# Minibinder substitutions against papillomavirus protein E6

Target, protein E6: MAGLPTSISSLLSEFGWCIDDLFLVCVFCDELMSLEDCTHFENAVLSLIWKNGWPYGCCQRCCRRAGYYECSNFYQFSIFGHDLETLTGQTLLQLCIRCYQCLKKLTLDDKLGLLWNNEPFHNIKNRWKGRCTQCRNAWDALHST

Starting binder: NRNARIFRENRERIREVAREFGLDEDFLRHLEAAYRGMSREAFVRAVRAQLRALPGMSAERADRFLEILLEVLQ

Backbone model:
């Protein structure tokens, strides 16, 4: 640990700030992060980037753009959950897996959702990815007729 | 965005003031984003809070910087 906070909650706690005192900038687009962007960033377990003592995060739009870029350029192969555990020698609970659409770190419930929906996990840039429940539900809502 | 234009037009003046208070380009980037994206009340409150967290930044220096900044920005 570099001694600087890596999450929004630890940043606020370290300095005794309210969320209203925080103006956090997206490292990719230089735009102010909204409350919704900050909430997503925190829930996604993403890490702050510090440049010259000033913190940067990543807004939701840039998270999705980064995810799309990685999928488009670095996809390697797909595998189902029980085969993934066999391949890696680790349980799904142990594995660090992120959503390839919003970059959120998958909870156990997200991972179980992939199993229950018979949805594969993907290896992208030598990292394990899988669609989180929130992104699956959003896709289903858009394609509901 | 009118706030974005006002900040951009005064960016060099703001940079010179910031330099006198030991504040760098990353600060200016954050300041510009905040000015563009926050209400005046929220902007002043947040900037004061973050300045007060800096090593060597007394409450008086923070308030002085804000006074000058708001004068430049109207």
């Amino acid at each position: 640990m570099a001694g600087l906070p890596t999450s929004i909650s630890s940043l606020l706690s370290e300095f005794g700030w309210c969320i209203d005192d925080l103006f956090l900038v997206c490292v990719f687009c230089d735009e102010l992060m909204s409350l919704e962007d900050c909430t997503h960033f925190e829930n996604a377990v993403l890490s702050l980037i510090w440049k010259n003592g000033w913190p940067y995060g990543c807004c939701q739009r840039c998270c999705r753009r980064a995810g799309y870029y990685e999928c488009s350029n670095f996809y390697q192969f797909s595998i189902f959950g029980h085969d993934l555990e066999t391949l890696t020698g680790q349980t799904l609970l142990q594995l660090c897996i992120r959503c390839y659409q919003c970059l959120k770190k998958l909870t156990l419930d997200d991972k179980l959702g992939l199993l229950w929906n018979n949805e594969p996990f993907h290896n992208i840039k030598n990292r394990w990815k899988g669609r989180c429940t929130q992104c699956r539900n959003a896709w289903d809502a858009l394609h509901s007729t | 965005n009118r706030n974005a234009r006002i900040f951009r037009e005064n960016r060099e003046r703001i940079r010179e003031v910031a330099r006198e208070f030991g504040l760098d380009e990353d600060f200016l980037r954050h300041l510009e984003a905040a000015y563009r994206g926050m209400s005046r009340e929220a902007f002043v409150r947040a900037v004061r809070a973050q300045l007060r967290a800096l090593p060597g930044m007394s409450a008086e220096r923070a308030d002085r910087f804000l006074e000058i900044l708001l004068e430049v920005l109207q």

All structures and effects on binding described here came from computation, not from experiment.

## Helices 2 and 3 at the target's Tyr56 and Phe23

The variant with valine in place of the binder's Arg29 showed a large gain in predicted affinity. On helix 2, arginine had formed a salt bridge with the target's Asp30 and a hydrogen bond with its Tyr56, whereas valine only rested against Asp30. The lost bonds did not explain the gain, though a long, flexible, charged side chain may have cost more to hold there than it returned. Val29 was carried forward.

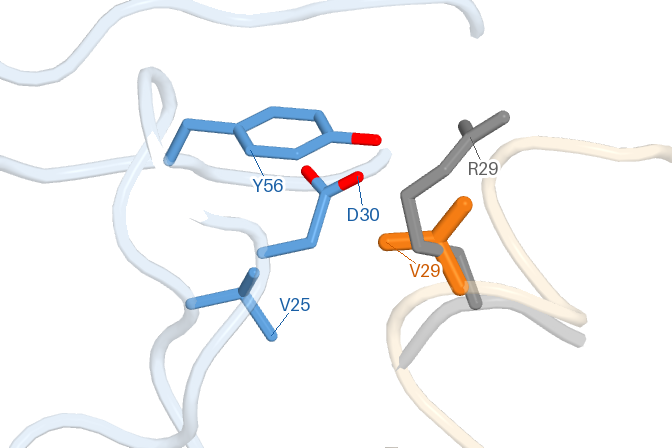
Valine (orange) in place of the binder's Arg29 (gray), with the target's Val25, Asp30 and Tyr56 (blue). Here and below, any dashes link polar atoms that lie close in one sampled model; some don't hold up in repeat predictions, and the text doesn't count them.

Introducing glutamine in place of the binder's His30 sharply decreased predicted affinity. From helix 2, histidine had lain against the target's Phe23, Val25, Trp54 and Tyr56 and hydrogen-bonded to its Pro55 backbone. Glutamine kept the bond but lost Trp54 and Tyr56, suggesting that the bond alone was not enough in this aromatic site.

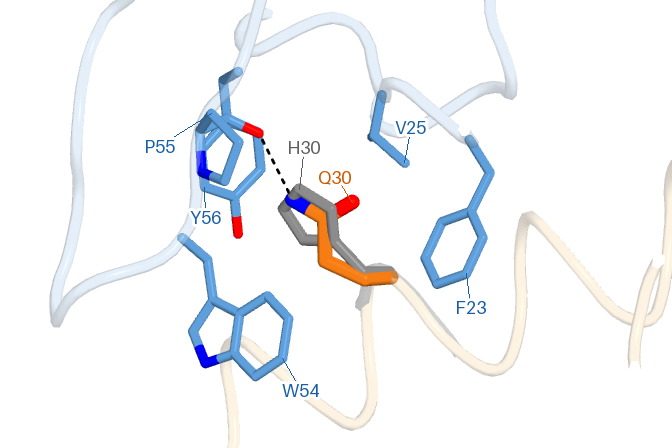
Glutamine in place of the binder's His30, with the target's Phe23, Val25, Trp54, Pro55 and Tyr56.

With glutamine in place of the binder's Ala46, on helix 3, predicted affinity stood far below that of the best design so far. Alanine had sat against the target's Asp21 and Phe23. Glutamine also reached the target's Leu22 and bonded to the Asp21 backbone, while the binder's Gln50 lost its own bond to that backbone. The larger, polar side chain probably crowded a close fit.

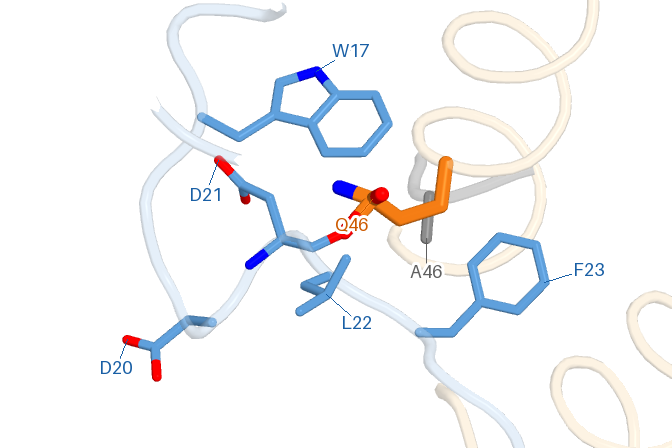
Glutamine in place of the binder's Ala46, with the target's Asp21, Leu22 and Phe23.

The variant with proline in place of the binder's His30 behaved as a severely compromised binder in the predictions. Of histidine's target partners, proline kept only Phe23, and the binder's Asp26 also lost its packing against the target's Lys51 and Trp54 and its bond to Tyr56. Proline cannot donate a hydrogen bond and tends to distort helices, which may explain why the damage spread.

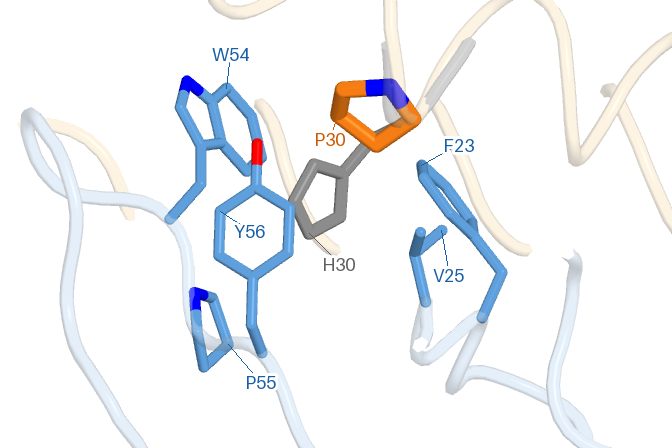
Proline in place of the binder's His30, with the target's Phe23, Val25, Trp54, Pro55 and Tyr56.

## The target's Trp54 strand and acidic patches

The variant with alanine in place of the binder's Phe27, on helix 2, gave a gain in computed affinity. Both side chains touched the target's Trp54, but with alanine the binder's His30 gained packing against the target's Pro55, and its Ala49 against the target's Trp17. The binder's Gln50 also moved its hydrogen bond from the target's Asp21 backbone to that of Gly53. Removing the bulky ring may have let the helices settle more snugly. Ala27 joined Val29 in the best design so far.

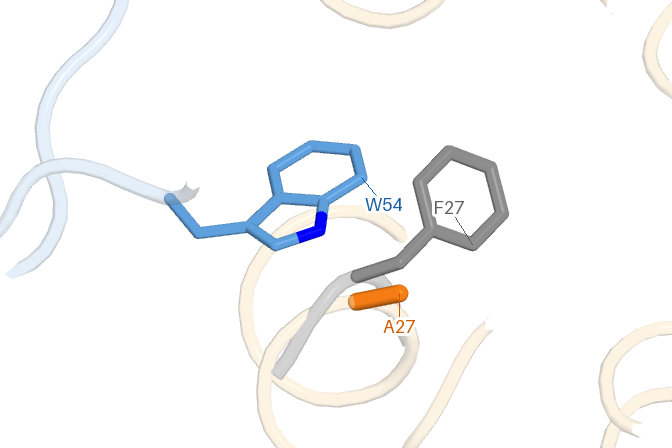
Alanine in place of the binder's Phe27, with the target's Trp54.

Introducing lysine in place of the binder's Arg45 left predicted affinity essentially unchanged. This helix 3 arginine had formed a salt bridge with the target's Asp21 in the starting design, but by now only grazed Asp20 and Asp21. Lysine kept the charge and made similarly faint contact, so it was not adopted.

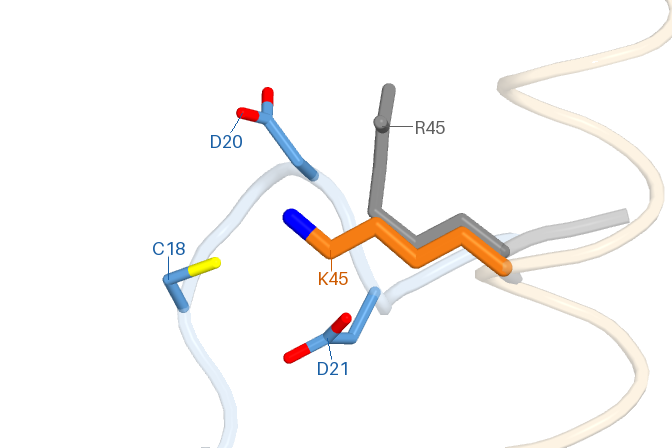
Lysine in place of the binder's Arg45, with the target's Cys18, Asp20 and Asp21.

With tyrosine in place of the binder's Arg36, on helix 2, modelled affinity was about level with that of the best design so far. Arginine's salt bridge to the target's Glu31 disappeared, and tyrosine found no steady partner. The bridge seemed to be worth little, as is common where water competes for the charges.

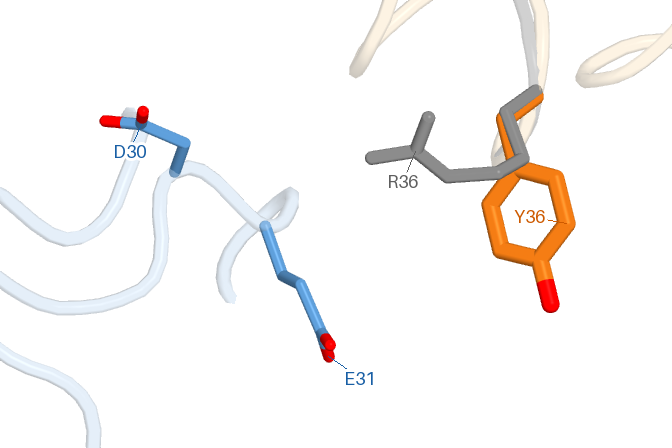
Tyrosine in place of the binder's Arg36, with the target's Asp30 and Glu31.

The variant with isoleucine in place of the binder's Leu54 was predicted to bind about as well as the best design so far. Leucine, in the loop after helix 3, had touched the target's Gly53 and Trp54, and isoleucine kept only Trp54. The binder's Gln50 left Trp54 and moved its bond from the target's Gly53 backbone to that of Phe23, at no evident net cost.

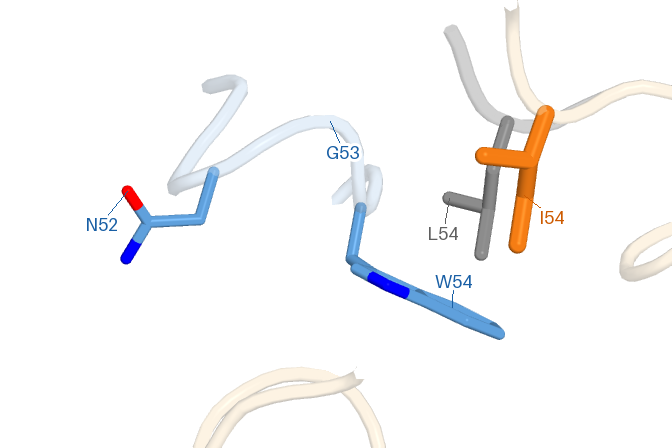
Isoleucine in place of the binder's Leu54, with the target's Asn52, Gly53 and Trp54.

The variant with threonine in place of the binder's Asp24 showed no real change in predicted affinity. In the loop before helix 2, threonine still touched the target's Asn52 but lost aspartate's hydrogen bond to it. That bond apparently contributed little.

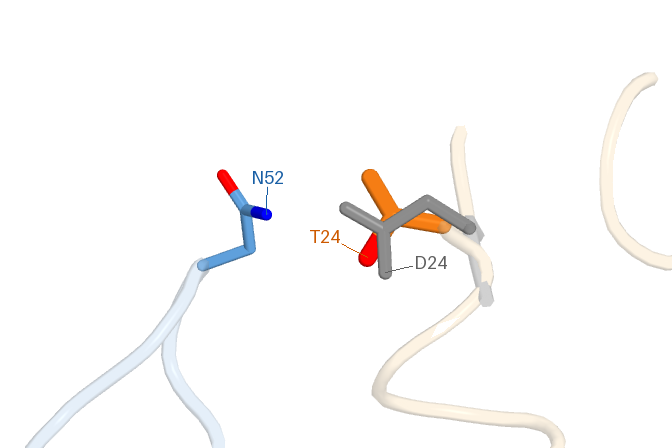
Threonine in place of the binder's Asp24, with the target's Asn52.

Introducing serine in place of the binder's Asp26, on helix 2, left computed affinity about the same. Like aspartate, serine lay against the target's Lys51, Trp54 and Tyr56 and hydrogen-bonded to Tyr56. Only the bond to the target's Asn52 was lost, suggesting that neither it nor the negative charge was needed.

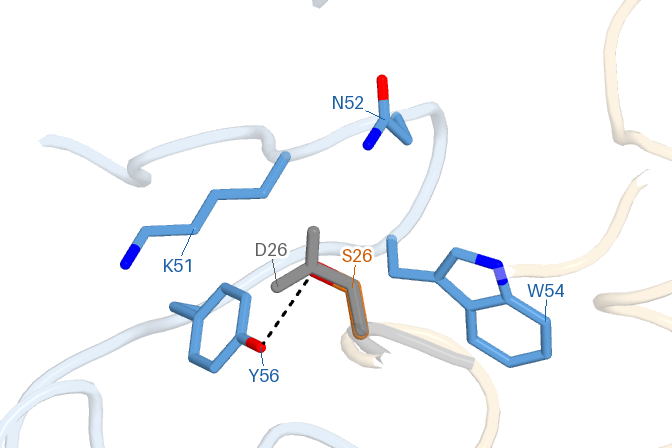
Serine in place of the binder's Asp26, with the target's Lys51, Asn52, Trp54 and Tyr56.

## Along the binder's helix 2

With leucine in place of the binder's His30, predicted affinity fell below that of the best design so far. Leucine preserved the packing against the target's Phe23, Val25, Trp54 and Tyr56, but lost both the contact with Pro55 and the bond to its backbone. The binder's Gln50 also shifted, and its Asp26 gained a salt bridge to the target's Lys51. Together with the glutamine and proline variants, this suggested that the site favored both aromatic-facing packing and a hydrogen bond donor, which histidine's ring supplied at once.

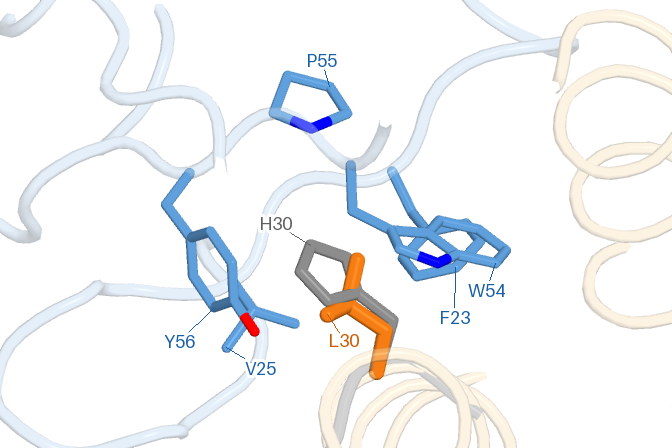
Leucine in place of the binder's His30, with the target's Phe23, Val25, Trp54, Pro55 and Tyr56.

The variant with tyrosine in place of the binder's Gly37 behaved, in the model, much like the best design so far. Glycine had only brushed the target's Leu32, whereas tyrosine packed against it and hydrogen-bonded to the target's Glu31. The binder's Gln50 lost its bond to the target's Gly53. There was room for a ring, but the added contacts brought no net benefit, and glycine stayed.

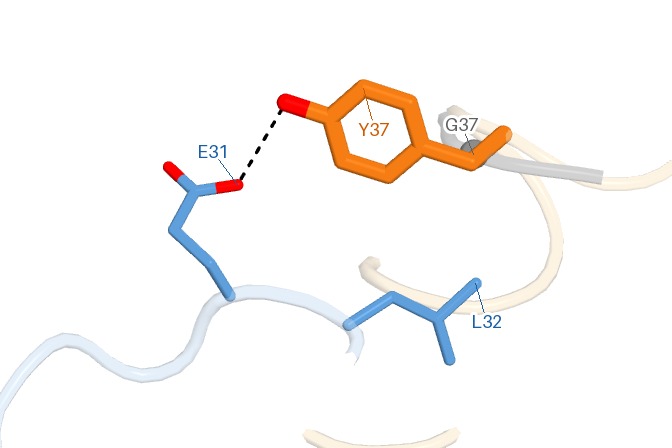
Tyrosine in place of the binder's Gly37, with the target's Glu31 and Leu32.

The variant with glutamine in place of the binder's Asp26 showed no appreciable change in predicted affinity. Like serine, glutamine kept the packing and the bond to the target's Tyr56 while giving up the bond to its Asn52. Side chain length seemed to matter little here.

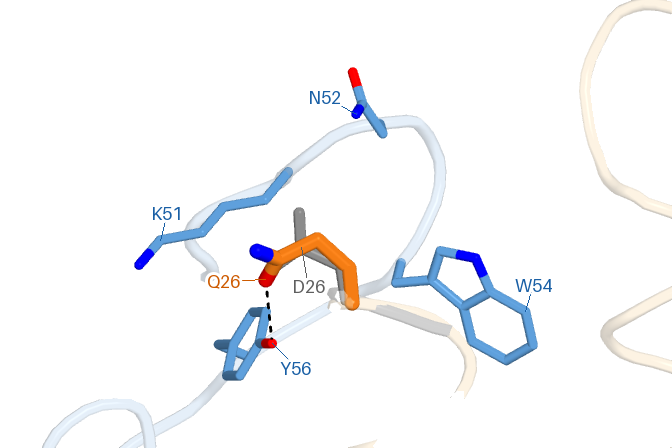
Glutamine in place of the binder's Asp26, with the target's Lys51, Asn52, Trp54 and Tyr56.

Introducing alanine in place of the binder's Asp26 left expected affinity roughly unchanged. Alanine still touched the target's Lys51 and Trp54 but lost the hydrogen bonds to Asn52 and Tyr56, along with the packing against Tyr56. Even the bond that serine and glutamine had preserved therefore appeared dispensable.

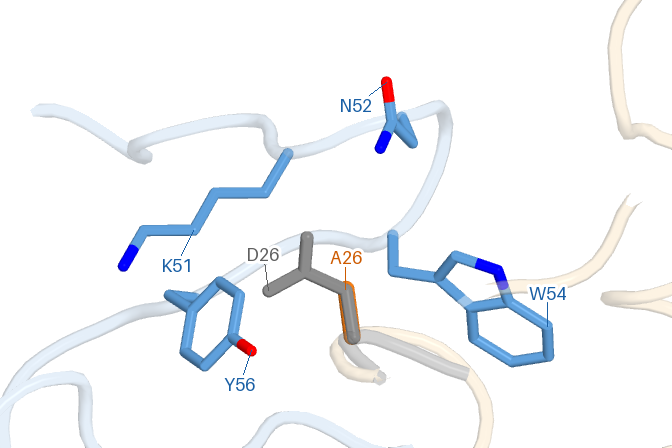
Alanine in place of the binder's Asp26, with the target's Lys51, Asn52, Trp54 and Tyr56.

## The target's Trp17, Gly53 and Leu32 loops

With methionine in place of the binder's Ala49, on helix 3, predicted affinity stayed about level with that of the best design so far. Methionine met the same target residues, Trp17 and Asp21, while the binder's Gln50 lost its bond to the target's Gly53. The longer side chain was accommodated but found no new partner.

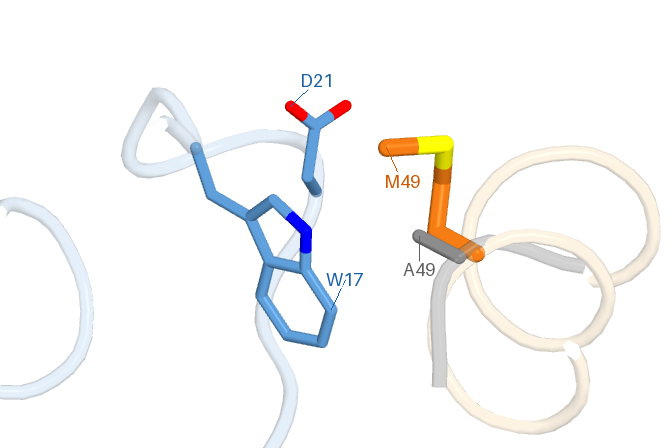
Methionine in place of the binder's Ala49, with the target's Trp17 and Asp21.

The variant with alanine in place of the binder's Leu54 was computed to be about equivalent to the best design so far. Alanine lost steady contact with the target's Gly53 and Trp54, and the binder's Gln50 switched its bond to the target's Phe23 backbone, as it had with isoleucine. Leucine's packing apparently carried little of the interface.

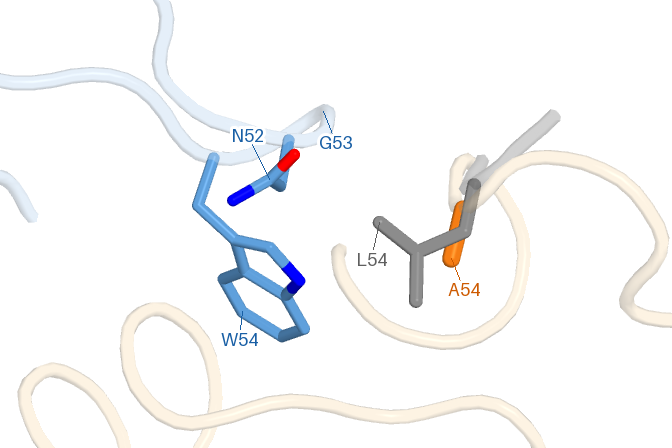
Alanine in place of the binder's Leu54, with the target's Asn52, Gly53 and Trp54.

The variant with leucine in place of the binder's Ala33, on helix 2, showed a loss in predicted affinity. Alanine had touched only the target's Leu32, and leucine added Val25 and Glu31. However, the binder's Val29 came away from the target's Asp30, and its Gln50 left the target's Gly53 and Trp54 for the Asp21 backbone. The extra bulk probably nudged the binder out of its close fit.

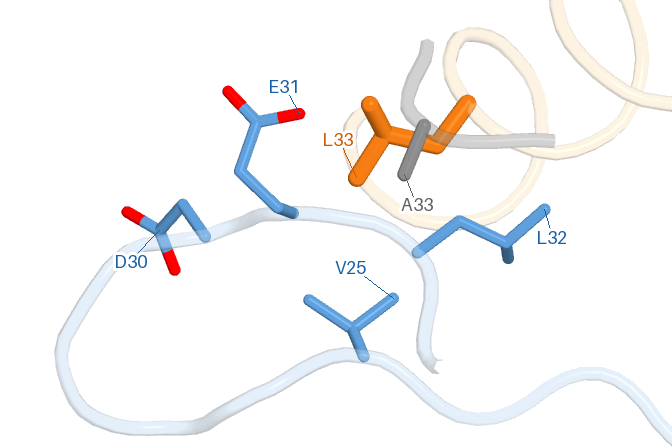
Leucine in place of the binder's Ala33, with the target's Val25, Asp30, Glu31 and Leu32.

Introducing histidine in place of the binder's Arg36 left predicted affinity about where it was. Like tyrosine, histidine gave up the salt bridge to the target's Glu31 and made no lasting contact, again suggesting that the bridge was optional.

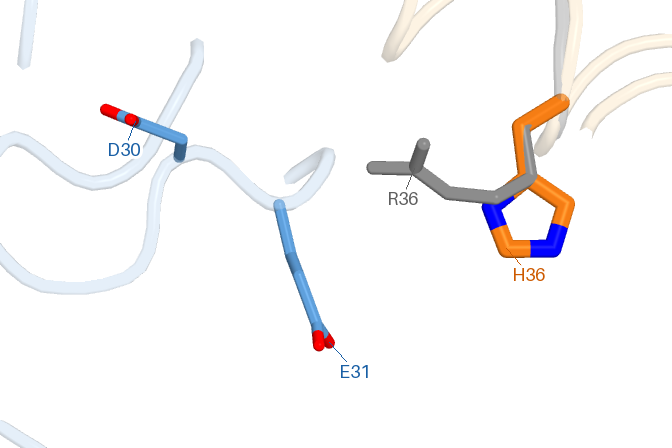
Histidine in place of the binder's Arg36, with the target's Asp30 and Glu31.

## The whole interface

The best design overall carried valine in place of Arg29 and alanine in place of Phe27. Its interface was modelled with confidence, and its predicted affinity was far above that of the starting binder.

Final binder: NRNARIFRENRERIREVAREFGLDEDALVHLEAAYRGMSREAFVRAVRAQLRALPGMSAERADRFLEILLEVLQ

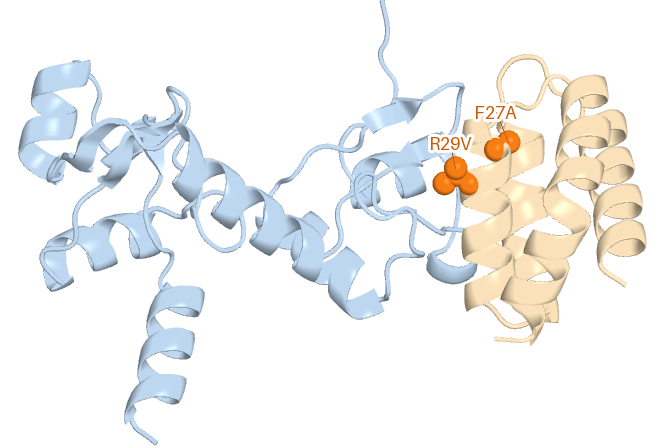
The final complex, with the target in pale blue, the binder in pale orange and the side chains that differ from the start as orange spheres.

The predictions favored a close fit around the target's Phe23, Val25, Trp54, Pro55 and Tyr56. At the center was the binder's His30, which combined ring packing with a backbone hydrogen bond and outperformed every replacement tried. The binder's Ala34, Met38, Val47 and Gln50 also covered the target's Phe23, and its Leu51 met the target's Trp54, but these positions were not varied.

Around that center, the predictions favored compact, nonpolar side chains on the binder: alanine at 27, 33 and 46, and valine at 29. Binder positions 24, 26, 36, 37, 45, 49 and 54 tolerated the substitutions tried, and neither adding nor removing polar contacts there made a clear difference. The changes to avoid, by these predictions, were replacing His30, adding bulk at 33 or 46, and restoring the large side chains at 27 and 29.